Student: How does a binder grip a small hydrophobic patch ringed by charged loops? That is the problem posed by this site on the bacterial UPF0235 protein DDG59_06610, and our binder is a nanobody.

The target sequence is: MTMRTERKFHDSSGGTAFVVRVVPKSARNEVAELMSDGTVRIHLTAPPVEGKANRQLIEFLADLFQVKASRVAILAGEKSKEKIISVEGLSPTAVEKILRDNIRDK

The starting nanobody is: QVQLVQSGGGLVQAGGSLRLSCAASVRGFSVIVMGWYRQAPGKQRELVADIFSSGSTDYADSGKGRFTISRDNAKNTVYLQMNRLKPEDTAVYYCHAYVKNNGFVEAWGQGTQVTVSS

Computed backbone of the complex, before any changes:
């Protein structure tokens, strides 16, 4: 068995992880809602074809957070509407503020 | 501290069924996603199935239609029902979880051998 060295997560290395629910085939890319359980609902224009929505999600979040795409990763839920996202280089407080400031109805 | 305790597994003939269980022992953590990975000799560890606390699932193609993941949120326990088992399903199956306190923590179970004989 190859034990993966437990990755020090992004909150301890200056990064953050959070849960996203993706709604594909939307009119525009946007942060639609920050739900009470901390899940972020994100609308994407890409179809729900494996890979396309995921690439668009990473690029959208990288642009939103002003980080390189290589600093945004999907930790879980590759083929699910729900995913765990990590972003390097931002604190949980900074991530939450950016998400809240960019909610569609604001 | 998060610990994952697995049960189930063993030897079964092709066409048979097995059910795997995994209980998360957590204090002060929220279990976000749990599931299974498997690793056959000489191969890389691969996802089998995940289930989020919401009930959303993610299945690998290899077991899709034969494997069903479910969870009991009150017990922080997940189950993998494996039907119509094939020799190529032979592997060590590892329970896996992402849990949340102030950050996300990855946890792994001890592993259980599943052997499917022809």

Tutor: All the structures and outcomes here are computed predictions, untested by experiment. Numbering runs sequentially along each chain, without an antibody scheme.

At the start, binder Ile32 in CDR1, Phe52 in CDR2, and Tyr98 and Phe104 in CDR3 gather around the target's Ile84, on a strand. Polar binder residues reach the surrounding charges, including target Arg4, Lys79 and Glu82.

Student: The first step is Phe52→Ser/Tyr98→Ile. Phe52 lies against target Ala76, Gly77, Glu82, Lys83 and Ile84, and Tyr98 against Leu75, Ala76 and Ile84. What happens?

Tutor: The modelled interface deteriorates sharply, so the starting design remains the current lead. The variant cannot be placed reliably on the target. Losing two broad rings probably removes too much packing, though their shares cannot be separated.

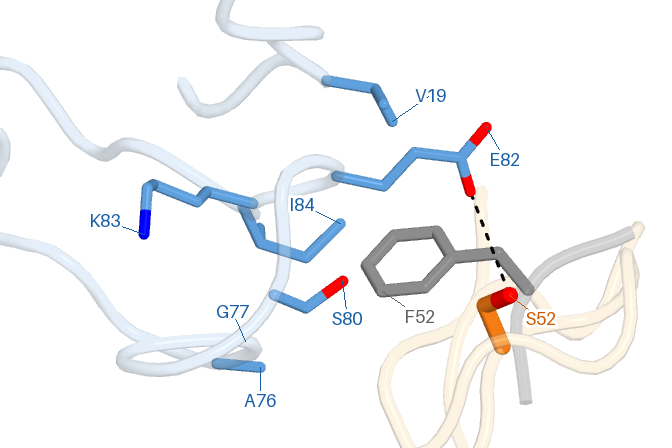
Phe52→Ser near target Ala76, Gly77, Glu82 and Ile84, with the old side chain gray, the new one orange and target residues blue. In every panel, a dashed line is a polar contact in that particular model; the description keeps to bonds found in a majority of the models.

Student: What about Tyr98→Phe/Gly103→Ser/Glu106→Arg, all in CDR3? Tyr98 covers the hydrophobic patch, Gly103 grazes target Asp11, and Glu106 forms a salt bridge with target Arg4.

Tutor: The modelled interaction gets stronger, and this becomes the current lead. Phe98 keeps the tyrosine's contacts, suggesting that the hydroxyl is dispensable. Ser103 has no steady partner, Arg106 only brushes target Leu75, and binder Val33 now meets target Ile84. No single replacement can take the credit.

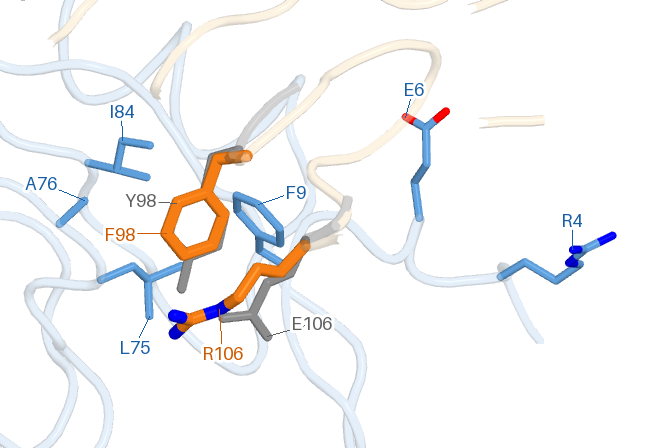
Tyr98→Phe/Glu106→Arg with target Arg4, Glu6, Leu75 and Ile84.

Student: Next is Phe104→Ser/Val105→Leu/Arg106→Val. Phe104 rests on target Ala17, Phe18, Val19 and Ile84, while Val105 has no lasting contact and Arg106 skims Leu75.

Tutor: The modelled interaction gets much weaker, and no dependable arrangement emerges. The likeliest cause is the loss of Phe104, since a small polar serine cannot cover that nonpolar surface.

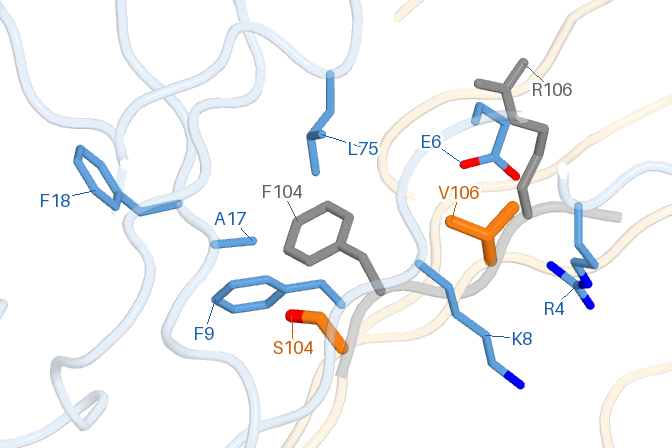
Phe104→Ser/Arg106→Val with target Glu6, Ala17, Phe18 and Leu75.

Student: And Phe52→Leu/Tyr59→Gln/Ser103→Gly? Phe52 spans the surface from target Gly77 to Ile84, Tyr59 in CDR2 just reaches target Lys79, and Ser103 is unengaged.

Tutor: There is a large deterioration in the modelled interface, and the binder's position becomes uncertain. Leucine is hydrophobic but branched, so perhaps the surface around a glycine suits a flat ring better. The other replacements may contribute too.

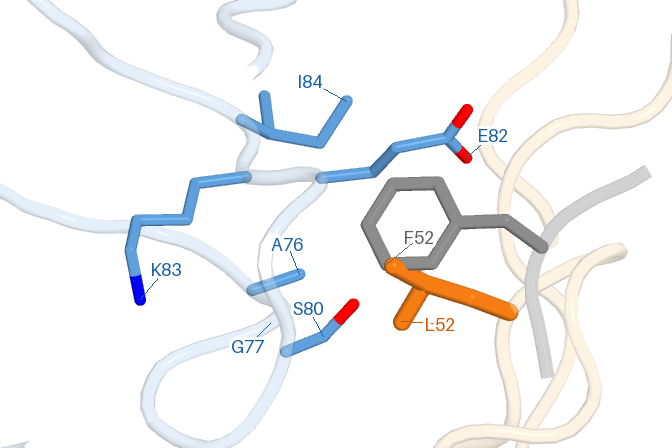
Phe52→Leu beside target Gly77, Glu82, Lys83 and Ile84.

Student: How does Phe98→Tyr/Phe104→Asp/Val105→Ile fare? Both rings touch target Ile84 and its hydrophobic neighbours, whereas Val105 has no regular partner.

Tutor: The modelled interaction is far weaker. The binder shifts, with Tyr98 still against target Leu75 and Ile84, but Asp104 leaves the patch for target Ser12. The starting design accommodates Tyr98, so suspicion falls on aspartate, whose charge is costly to bury.

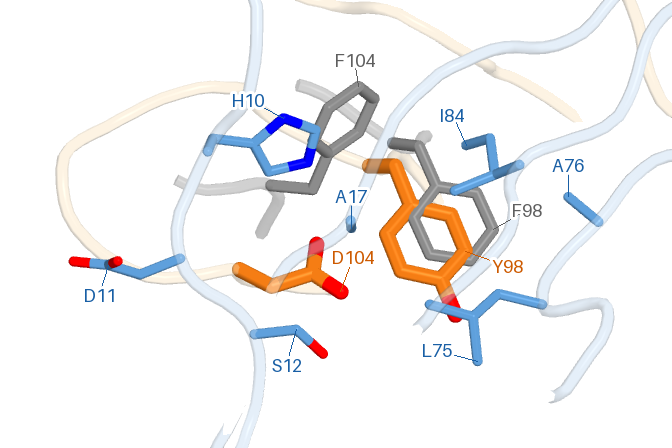
Phe98→Tyr/Phe104→Asp with target Ser12, Ala17, Leu75 and Ile84.

Student: Then comes Ser56→Glu/Thr57→Ser/Arg106→Ser. In CDR2, Ser56 hydrogen-bonds to target Glu82 and Thr57 grazes Ser80. Arg106 still brushes target Leu75.

Tutor: The modelled interface deteriorates. Glu56 forms a salt bridge with target Arg21 and lies against Glu82, Ser57 still grazes Ser80, and Ser106 loses touch. The binder moves, bringing its framework residues Tyr37, Gln44 and Glu46 against target Glu6, Thr5 and Met3, respectively. These additions may not repay the lost hydrogen bond, but the contacts give no clear explanation.

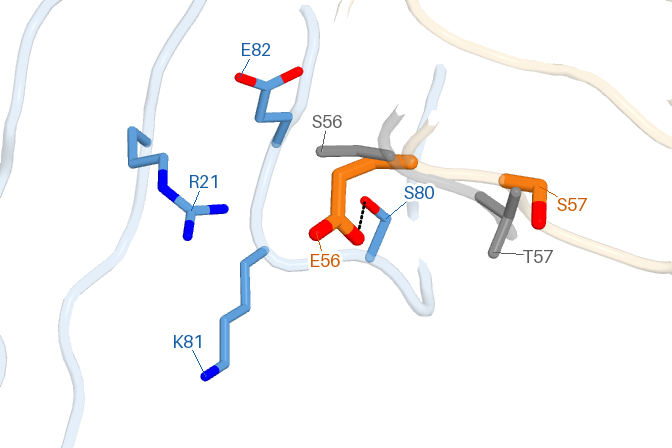
Ser56→Glu/Thr57→Ser near target Arg21, Ser80, Lys81 and Glu82.

Student: What of Phe52→His/Phe98→Tyr? Both phenylalanines contact target Ala76 and Ile84.

Tutor: The modelled interaction weakens greatly, leaving no trustworthy placement. Since Tyr98 merely restores a starting residue, histidine is the likelier cause. Its ring is flat, but smaller and more polar than phenylalanine's.

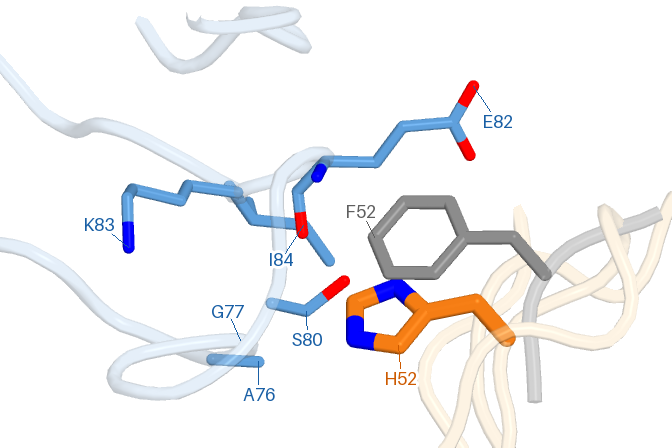
Phe52→His beside target Ala76, Gly77, Glu82 and Ile84.

Student: Now take Phe52→Ser/Thr57→Asn/Ser103→Glu. Phe52 has its broad contact around target Gly77, Thr57 lightly touches target Ser80, and Ser103 has no stable contact.

Tutor: Here the modelled interface deteriorates severely, and the prediction settles on no convincing complex. Ser52 is shared with the first step, which again points toward the missing ring without isolating it.

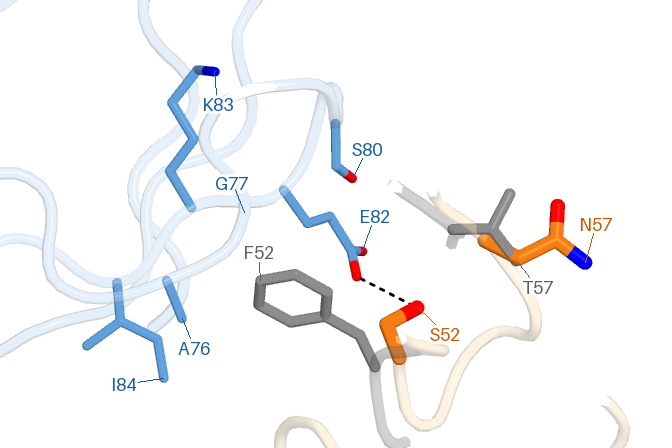
Phe52→Ser/Thr57→Asn with target Gly77, Ser80, Glu82 and Ile84.

Student: What follows from Val33→Leu/Ser56→Asp? Val33 in CDR1 touches target Ile84, and Ser56 has its hydrogen bond to target Glu82.

Tutor: The modelled interface improves, and both replacements join the current lead. Leu33 stays against target Ile84, while Phe52 loses its contact with target Ala76. Asp56 rests against target Lys81, but also sits near the like charge of Glu82. The larger leucine may fill space better, or the lysine may favor a nearby acid; this step cannot distinguish the two.

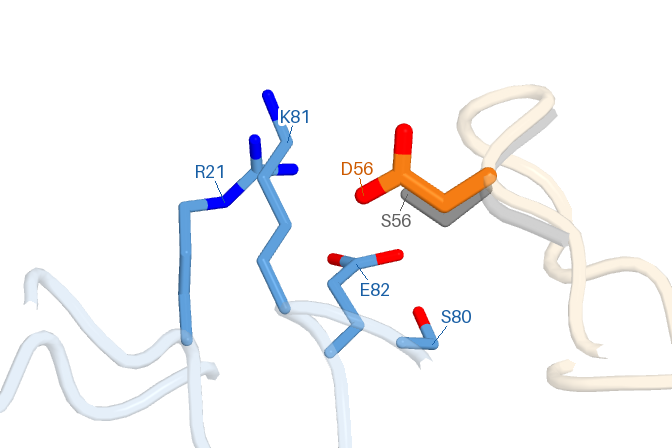
Ser56→Asp among target Arg21, Ser80, Lys81 and Glu82.

Student: Next comes Tyr59→Arg/Phe98→Leu/Arg106→Lys. Tyr59 skims target Lys79, Phe98 covers Leu75, Ala76 and Ile84, and Arg106 has no steady contact at this stage.

Tutor: A much weaker modelled interaction results, with no reliable binding geometry. Leucine may cover the patch less fully than a ring does, and Arg59 could bring a positive charge too near target Lys79.

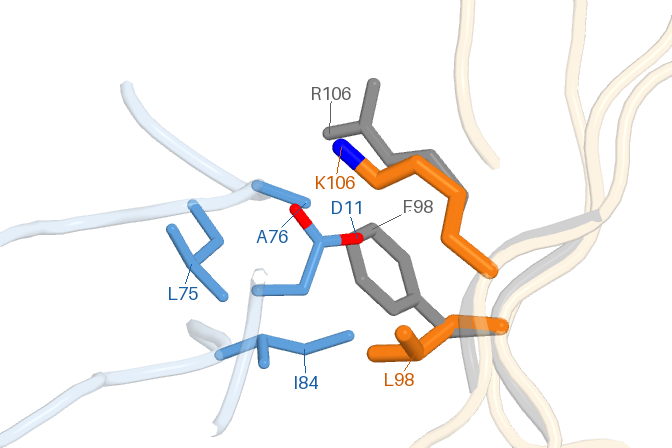
Phe98→Leu/Arg106→Lys, overlaid on the earlier design's pose, with target Asp11, Leu75, Ala76 and Ile84.

Student: And Phe52→His/Asp56→Tyr/Phe104→Pro? The rings share target Ile84, Phe104 also meets target Ala17 and Val19, and Asp56 adjoins target Lys81.

Tutor: The modelled interface deteriorates steeply, and its contacts are too uncertain to read. Both phenylalanines go at once, probably stripping out much of the packing, and proline may also distort CDR3.

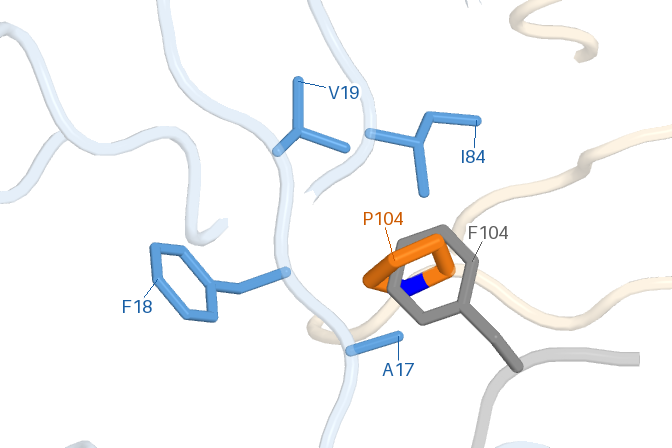
Phe104→Pro facing target Ala17, Phe18, Val19 and Ile84.

Student: What about Phe52→His/Thr57→Glu/Tyr59→Glu? Phe52 contacts target Gly77 and Glu82 through Ile84, while the other two just reach the target loop around Lys79.

Tutor: The modelled interaction again gets far weaker, with no credible placement. Acids near a lysine might seem attractive, but any benefit appears too small to offset histidine at 52, and they could carry costs of their own.

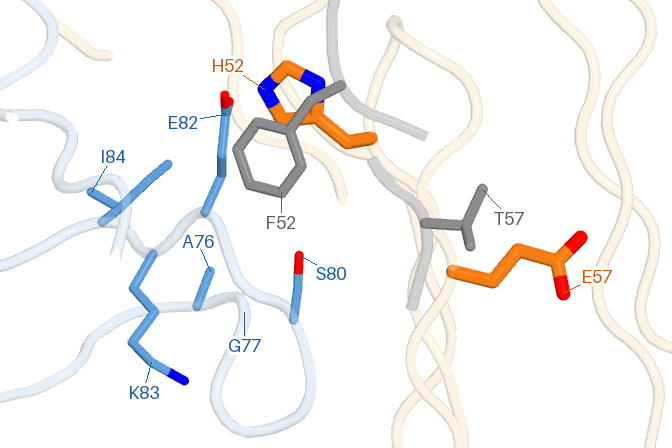
Phe52→His/Thr57→Glu with target Gly77, Ser80, Glu82 and Ile84.

Student: Consider Asp50→Glu/Asp58→Ser in CDR2. Asp50 grazes target Ala76. Asp58 lies against target Gly77 and Lys79 and hydrogen-bonds to the backbone of Glu78 and Lys79.

Tutor: This weakens the modelled interaction. Ser58 still touches target Lys79 but loses the backbone bonds. The binder shifts, Glu50 hydrogen-bonds to the backbone of target Gly77, and binder Val2 gains a backbone hydrogen bond to target Glu6. These seem poor substitutes for a carboxylate well placed to accept bonds from the loop's amides.

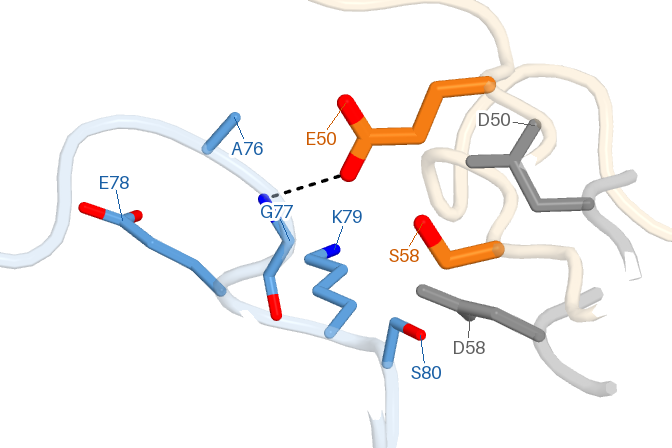
Asp50→Glu/Asp58→Ser along target Ala76, Gly77, Glu78 and Lys79.

Student: What happens with Phe29→Tyr/Asn101→Gly/Val105→Glu? The first is in CDR1, the others are in CDR3, and none consistently touches the target.

Tutor: The modelled interface improves, making this the current lead. The new residues have no steady contacts either, but the binder repositions. Its Tyr37 meets target Glu6, its Gln44 meets Thr5, and its Leu47 forms a hydrogen bond with Arg4, backbone to backbone. Altered loop preferences might be responsible, though the contacts do not reveal how.

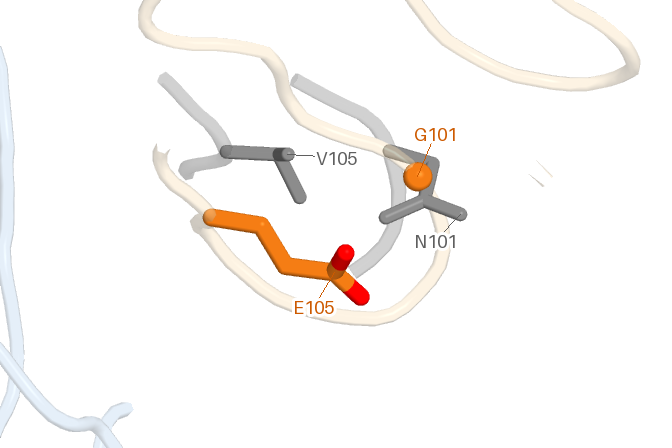
Asn101→Gly/Val105→Glu, with no target residue near enough to be drawn.

Student: Then there is Ser54→Ile/Thr57→Ser/Arg106→Ile. Ser54 in CDR2 hydrogen-bonds to target Glu82, and Thr57 brushes Lys79 and Ser80. Arg106 now has a salt bridge with target Glu6 and a hydrogen bond to the backbone of Arg7.

Tutor: The modelled interface deteriorates greatly. Ile54 touches target Lys81 and Glu82 without the hydrogen bond, Ser57 disengages, and Ile106 makes only a backbone bond with target Arg7. As the binder shifts, Phe52 regains target Ala76 and Asp56 bonds to target Ser80, but the new contacts of binder Tyr37, Gln44 and Leu47 disappear. Nonpolar side chains probably serve the two target glutamates poorly.

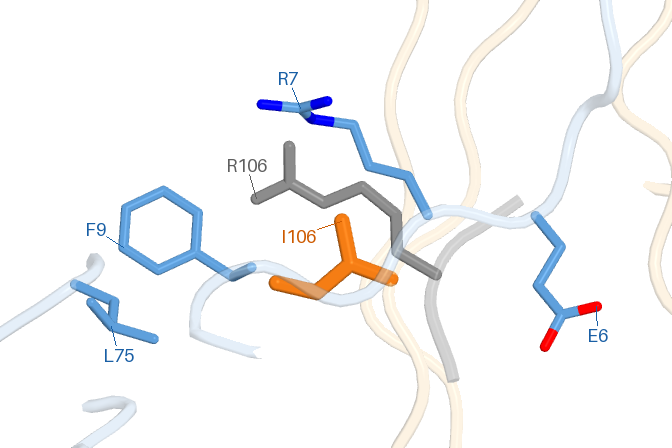
Arg106→Ile near target Glu6, Arg7, Phe9 and Leu75.

Student: And Leu33→Arg/Ser54→Asp? Leu33 sits against target Ile84, and Ser54 bonds to target Glu82.

Tutor: The modelled interaction becomes much weaker, and the complex is no longer well defined. Either replacement could be responsible: one brings a charge to a hydrophobic contact, and the other sets an acid opposite an acid.

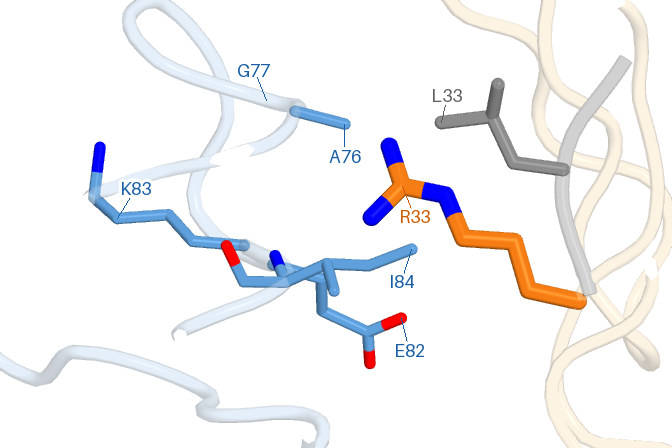
Leu33→Arg with target Ala76, Gly77, Glu82 and Ile84.

Student: Which design comes out best overall?

Tutor: The current lead, carrying Phe29→Tyr/Val33→Leu/Ser56→Asp/Tyr98→Phe/Asn101→Gly/Gly103→Ser/Val105→Glu/Glu106→Arg. Its modelled interface is greatly improved over the start and is predicted with confidence.

Its sequence is: QVQLVQSGGGLVQAGGSLRLSCAASVRGYSVILMGWYRQAPGKQRELVADIFSSGDTDYADSGKGRFTISRDNAKNTVYLQMNRLKPEDTAVYYCHAFVKGNSFERAWGQGTQVTVSS

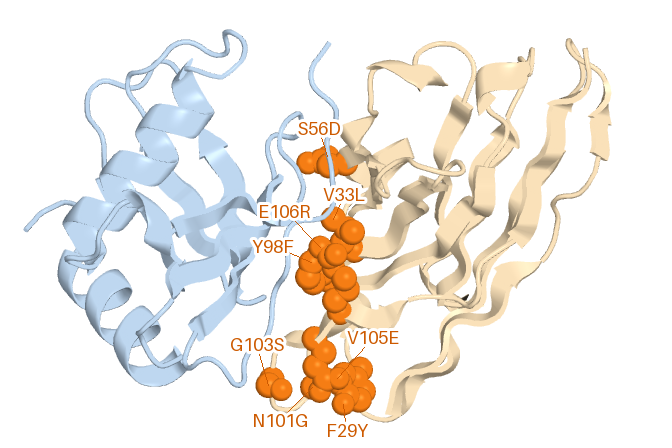
The whole final complex, with the target pale blue, the binder pale orange and side chains that differ from the start as orange spheres.

Student: So what does this target want from a binder?

Tutor: The predictions favor a hydrophobic cluster around target Ile84, built from binder Phe52, Phe104, an aromatic ring at 98 and an aliphatic residue such as leucine at 33.

Around it, they favor well-placed polar groups. Binder Ser54 donates a hydrogen bond to target Glu82. Binder Asp58 holds the target backbone from Gly77 to Lys79 and pairs with Arg4, while binder Asp61 and Arg106 pair with target Lys79 and Glu6, respectively. The nanobody's framework adds contacts along target Met3 to Glu6.

They disfavor designs that trade the central rings for smaller or charged residues, put a charge at 33, or give up the hydrogen bonds at 54 and 58. Because the replacements always come in groups, each preference for a single position remains an inference.